Researcher: A lysine stands out among the mostly hydrophobic residues of this site, on an SRPBCC family protein from Actinomycetes. These are the sequences.

Target: MREINRSAIASTSREAAFAYLDDYRNVPQWMFGITRFEPRGEITSGLGATYDATMQIGPKALTSVVHVTEWVPDERLTLESVEGLSNSSTWSFVDLDEGQTRLDVIFRYSLPGGIAGKLLGAVVEPVVGQAIRHTESTLRSQLEAAQRR

Starting minibinder: EERELTFEEKLEVMDDTYDALIAYYKDKDAEKLLEIIQKYENVDSPFFFHLKFYIVLAILPFAKGDDEEFEALLEEFKASFDDFYDEEEEKQLQ

Predicted starting complex, target first:
Amino acid sequence: MREINRSAIASTSREAAFAYLDDYRNVPQWMFGITRFEPRGEITSGLGATYDATMQIGPKALTSVVHVTEWVPDERLTLESVEGLSNSSTWSFVDLDEGQTRLDVIFRYSLPGGIAGKLLGAVVEPVVGQAIRHTESTLRSQLEAAQRR
Amino acid sequence: EERELTFEEKLEVMDDTYDALIAYYKDKDAEKLLEIIQKYENVDSPFFFHLKFYIVLAILPFAKGDDEEFEALLEEFKASFDDFYDEEEEKQLQ
Repeated sequence: MREINRSAIASTSREAAFAYLDDYRNVPQWMFGITRFEPRGEITSGLGATYDATMQIGPKALTSVVHVTEWVPDERLTLESVEGLSNSSTWSFVDLDEGQTRLDVIFRYSLPGGIAGKLLGAVVEPVVGQAIRHTESTLRSQLEAAQRR
Repeated sequence: EERELTFEEKLEVMDDTYDALIAYYKDKDAEKLLEIIQKYENVDSPFFFHLKFYIVLAILPFAKGDDEEFEALLEEFKASFDDFYDEEEEKQLQ
């Protein structure tokens, strides 16, 4: 189990940030590489919602199924893979003064055996970390753009 | 430095990546992959970022030990970037 922690401050309310992230229709706008994020059933938000996701890396499309395993309105949301590469992300929203919110993400992923150990620390972790940082930066930009509307 | 790689830089790094994947699978030598990850570390390039992420995906268990699986991975890699370069316009859309 590998874990990456990131934080960013966005000029938006906690409620607006949570609502934006909780809306599946927005996910391709901010989550790195995601081009499709669609409900699998009738539940479209909240605990137990399940989505079919597509990540596009160059011309390669990778599919996964994602499940909402934790959902605390305006506070916390956890997405966990149930198909595809094993991963989860927990997004937390903390009110700050002056109309700002701290966005915290804990990203967890599991790697199967058989990968050279030097590549795990020197390649895999930094590149995954870069993808999560890009995701959080994009999310912050989208939230601040939405606030100006 | 935020910039996109030139067409020639893209071709070079893709060729190097192809060779590096071969070295990794055949010789268990990760040195060339490590060099590629570092090559443009001071450049914030969308193309290079996507290439690095693809390298990560290629070294996960999708590509462990099976000669047919390895050859399929290399063929997919070359095909995916050949398609990319068949387009005269390697535009970055935001």

Modeller: That is the target's K60, on a strand. Every structure and binding outcome here is computed, not measured. Mutations are in the binder, and each mutant is compared with the parent, the best design so far.

Researcher: Take H50->L/V56->I, in helix 3. H50 rests on target F32, and V56 on target V124 and V127. Gain, loss or no change?

Modeller: A predicted gain, making this the parent. I56 adds target L120 and V123, while L50 grazes target I57 and P59. The pose shifts, and binder D44 forms a salt bridge with target R133. Isoleucine's extra carbon may fill the hydrophobic surface better, but either mutation could be responsible.

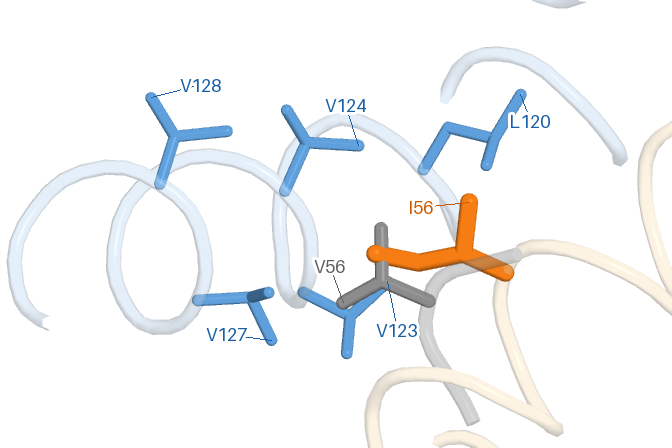
V56->I beside target L120, V123, V124, V127 and V128, with the old side chain gray, the new one orange and target residues blue. Each close-up shows one of several predicted models, with close polar atoms joined by dashes; the text counts only contacts that most of the models share.

Researcher: In Y24->P/L60->E, helix 1's Y24 contacts target I115 and L119, and helix 3's L60 contacts target G84 and L85. Keep or drop?

Modeller: Drop it; predicted binding suffers badly, and no reliable pose emerges. Proline may disrupt the helix, and glutamate may bury a charge.

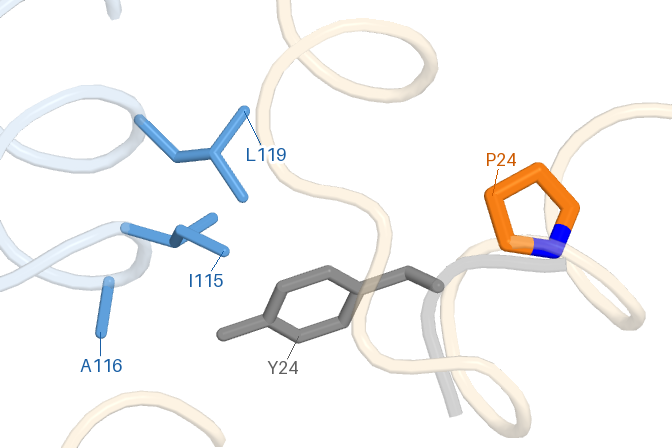
Y24->P overlaid on the parent's pose, near target I115, A116 and L119.

Researcher: For E41->D/S80->L, loop residue E41 touches target P126, and helix 4's S80 touches target P59. What is the expected outcome?

Modeller: Likely comparable, so the parent stays. D41 loses steady contact, and L80 meets only the proline that serine already reached.

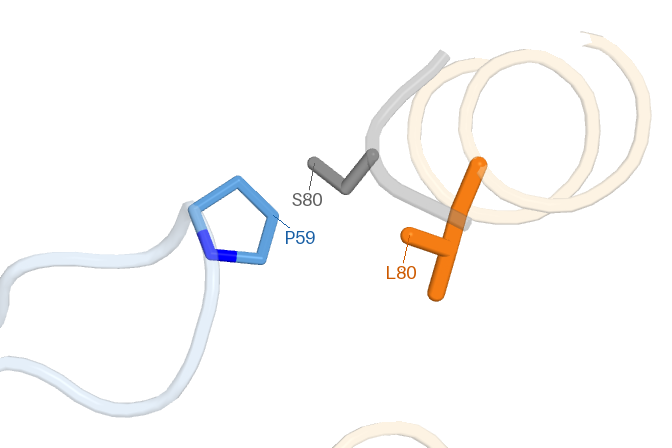
S80->L beside target P59.

Researcher: Consider Q38->K/D44->E. Helix 2's Q38 has no steady contact; loop residue D44 touches target Q130 and pairs with target R133. True or false: binding changes little.

Modeller: False; predicted binding improves, and both carry forward. E44 keeps those contacts and adds a backbone hydrogen bond with target Q130, while K38 brushes target A122. The longer acid may let the loop settle better, though its effect isn't isolated.

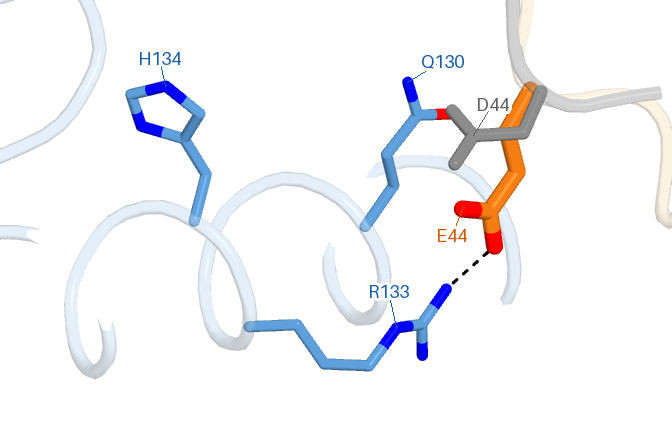
D44->E beside target Q130, R133 and H134.

Researcher: With E41->A/L60->W, E41 grazes target P126, and L60 contacts target G84, L85 and L120. Is the hold weaker?

Modeller: No, the modelled hold is about the same, and the parent stays. A41 sits against target P126; W60 keeps target G84 and L85 but loses L120. There seems to be room for bulk, without evident reward.

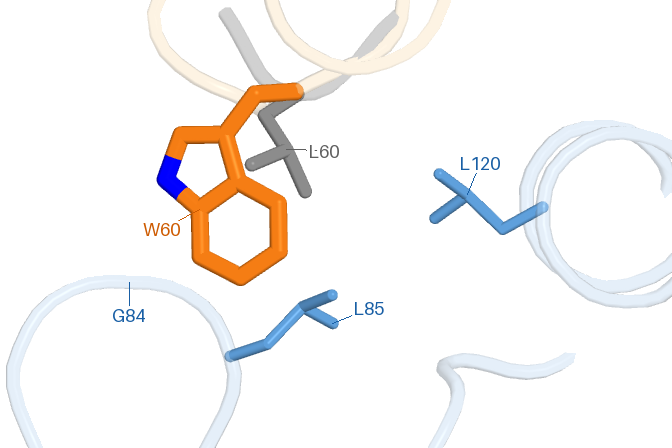
L60->W beside target G84, L85 and L120.

Researcher: In I56->V/L57->G, I56 covers target L120, V123, V124 and V127, and its neighbor L57 meets target K60 and L62. Gain, loss or no change?

Modeller: A large predicted loss. The pose shifts, V56 retains only target V127, and G57 has no steady contact. Trimming both probably hollows out the interface, and glycine may loosen the helix.

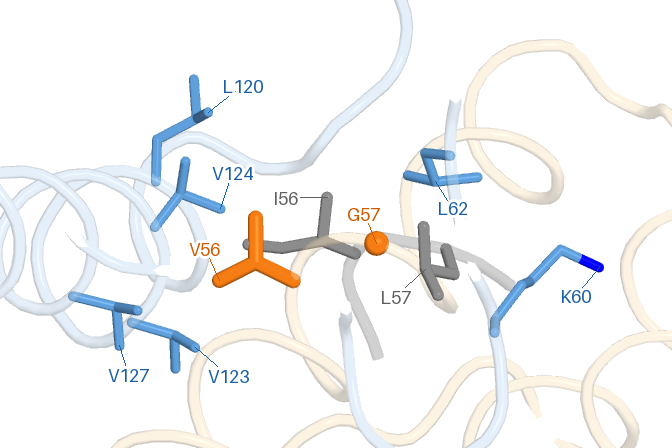
I56->V/L57->G with target K60, L62, L120, V123, V124 and V127.

Researcher: E44->Q/E76->Q changes two salt-bridge partners: E44 pairs with target R133, and helix 4's E76 with target K60. Keep or drop?

Modeller: Drop it; predicted binding is far worse, with no dependable pose. Glutamine has glutamate's size without its charge, suggesting that at least one bridge matters.

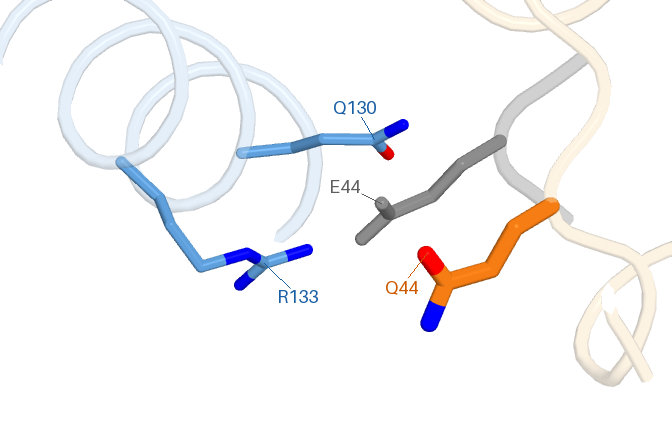
E44->Q near target Q130 and R133.

Researcher: For K52->R/D86->E, helix 3's K52 lies on target V123 and V127, while helix 4's D86 has no steady contact. What do you expect?

Modeller: Likely impaired, so we discard it. R52 adds target P126 and E86 stays uninvolved, but binder E44 loses its backbone hydrogen bond. Bulkier arginine may disturb that loop.

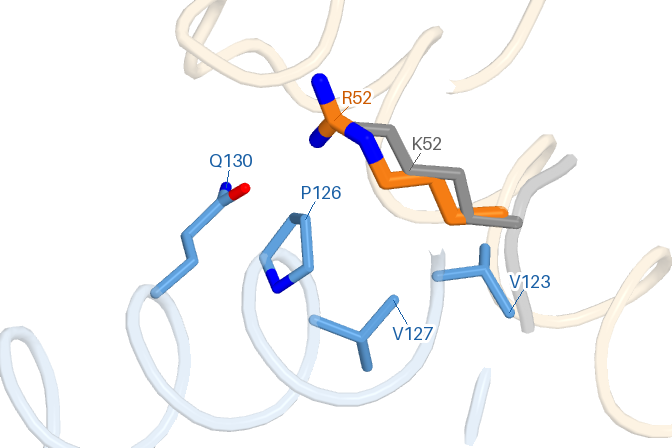
K52->R beside target V123, P126, V127 and Q130.

Researcher: Take Y24->F/E87->K. Y24 contacts target I115 and L119; helix 4's E87 has no steady partner. True or false: binding barely moves.

Modeller: False; computed binding improves, giving a new parent. F24 keeps both contacts and K87 makes none. Binder A30 now reaches target I115, and binder A63 reaches target P112. Shedding the hydroxyl may suit this nonpolar patch, though K87 could contribute indirectly.

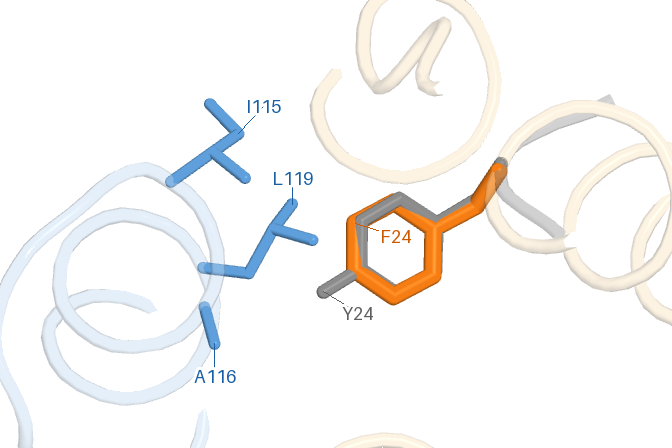
Y24->F beside target I115, A116 and L119.

Researcher: F49->L/A63->D alters both ends of helix 3. F49 spans target F32, I57, V127, Q130 and A131; A63 touches target P112. Does the hold weaken?

Modeller: Yes, the predicted hold is greatly reduced. L49 loses target I57 and V127, and D63 only skims target A116. Leucine probably cannot cover the ring's area, and aspartate brings charge to a nonpolar spot.

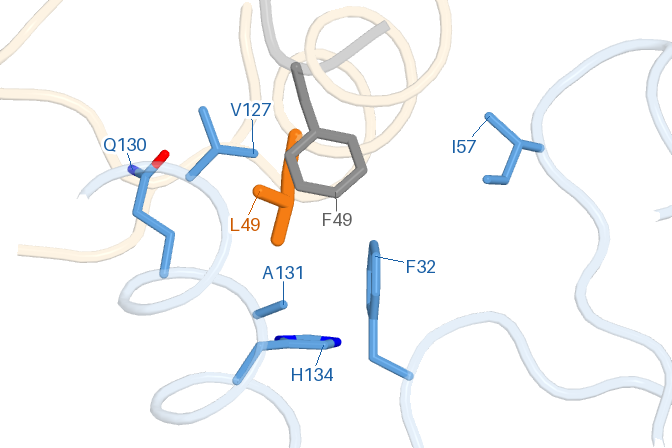
F49->L among target F32, I57, V127, Q130, A131 and H134.

Researcher: In F24->K/L60->F, F24 rests on target I115 and L119, and L60 on target G84, L85 and L120. Gain, loss or no change?

Modeller: A large predicted loss, without a trustworthy pose. Since tryptophan was tolerated at 60, I suspect the charged lysine against that hydrophobic patch, but cannot separate the two.

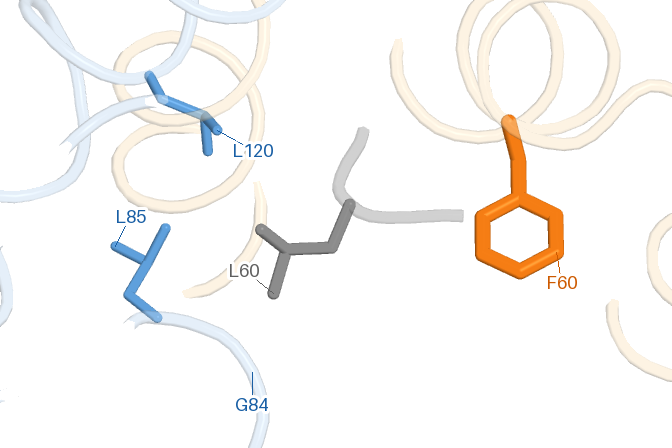
L60->F overlaid on the parent's pose, near target G84, L85 and L120.

Researcher: For A30->P/P46->M, helix 2's A30 touches target I115 and L119, and helix 3's P46 has no steady contact. Keep or drop?

Modeller: Either way; predicted binding hardly shifts, so the parent stands. P30 keeps only target L119, and M46 finds no partner. Proline is probably tolerated because 30 lies near its helix's start.

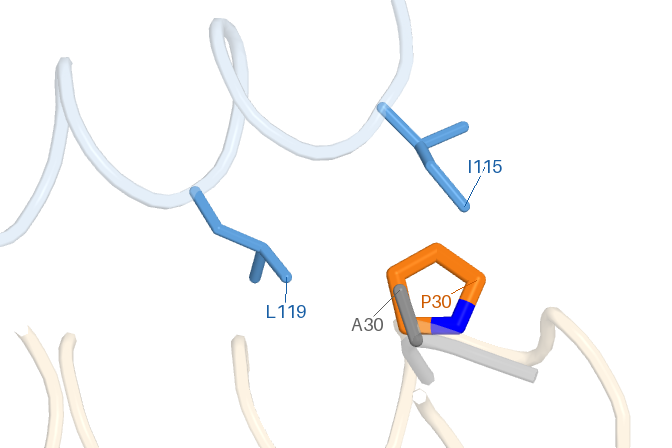
A30->P beside target I115 and L119.

Researcher: With L34->E/L60->Q, helix 2's L34 leans on target L119, and L60 on target G84, L85 and L120. What is the prediction?

Modeller: Likely comparable; the parent is unchanged. E34 keeps target L119 and forms a salt bridge with target K118, while Q60 retains target L85 and L120. The bridge may offset lost hydrophobic packing, or both positions may simply be permissive.

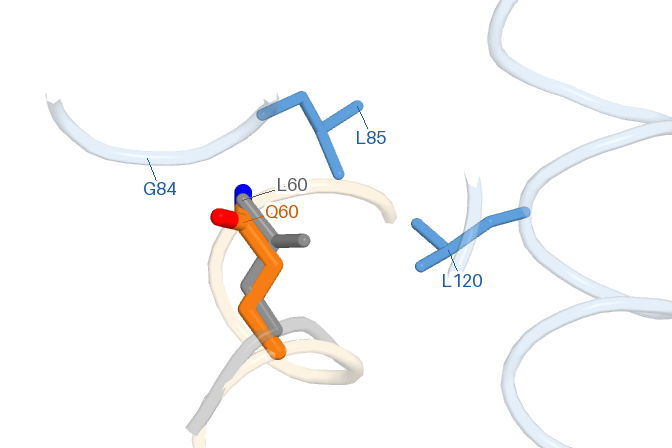
L60->Q beside target G84, L85 and L120.

Researcher: In V13->I/E68->K, neither helix 1's V13 nor helix 4's E68 steadily contacts the target. True or false: binding changes little.

Modeller: True, as modelled, and neither is kept. Both replacements also make no steady contact, which probably explains it.

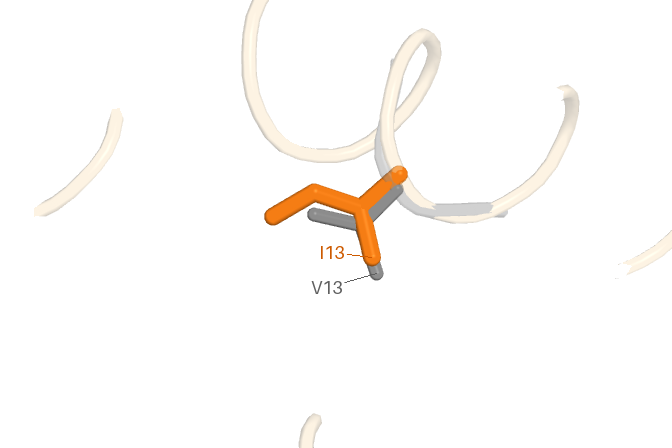
V13->I, with no target residue close enough to draw.

Researcher: Take L60->M/E76->M. L60 meets target G84, L85 and L120, and E76 pairs with target K60. Is the hold reduced?

Modeller: Yes, the predicted hold is weaker. M60 preserves leucine's contacts, while M76 touches the lysine but cannot form a salt bridge. That missing charge is the likelier cause.

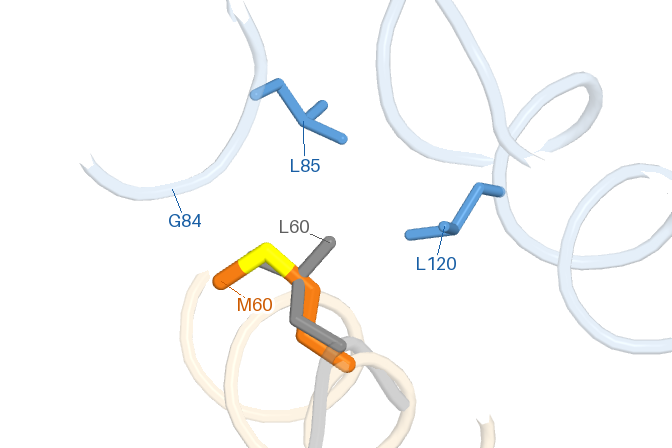
L60->M beside target G84, L85 and L120.

Researcher: In F24->Y/E76->D, F24 contacts target I115 and L119, and E76 both lies against target K60 and pairs with its charge. Gain, loss or no change?

Modeller: A predicted loss. Y24 loses target I115, and binder A63 leaves target P112. D76 keeps the bridge but no longer packs against the lysine. The restored hydroxyl, the shorter acid or both may be responsible.

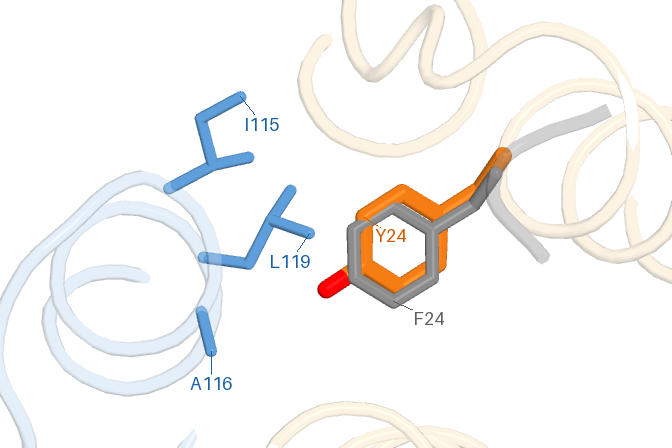
F24->Y beside target I115, A116 and L119.

Researcher: Which design is best overall, and what does this target want?

Modeller: The one carrying Y24->F/Q38->K/D44->E/H50->L/V56->I/E87->K, predicted to bind far better than the start, with a confidently modelled interface.

Its sequence: EERELTFEEKLEVMDDTYDALIAFYKDKDAEKLLEIIKKYENVESPFFFLLKFYIILAILPFAKGDDEEFEALLEEFKASFDDFYDKEEEKQLQ

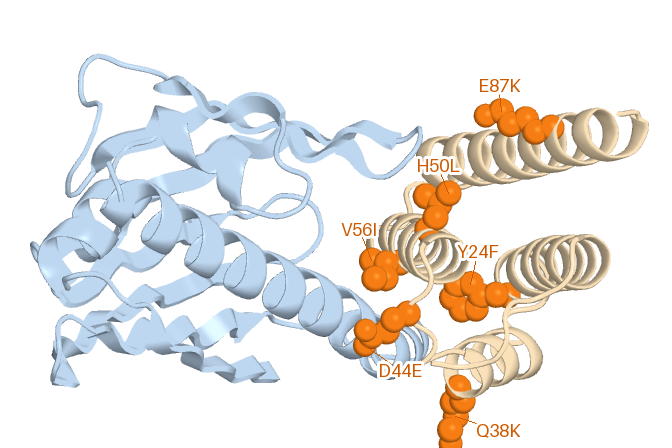
The final complex, with the target pale blue, the binder pale orange and side chains that differ from the start as orange spheres.

Modeller: The predictions favor a hydrophobic face on binder helix 3: aromatic F49 and F53, with aliphatic L50, I56 and L57, covering the target's strand residues I57 and L62 and its helix from L120 to A131. They also favor phenylalanine at binder 24 against target I115 and L119, and glutamates at binder 44 and 76 facing target R133 and K60. Binder 60 appears more flexible, accepting tryptophan or glutamine.

Because the mutations came in pairs, individual blame is uncertain. Still, the predictions argue against shrinking the central hydrophobic side chains, neutralizing those glutamates, putting proline or lysine at binder 24, enlarging binder K52 to arginine, or placing acids at binder 60 and 63, where the target offers mostly nonpolar surface.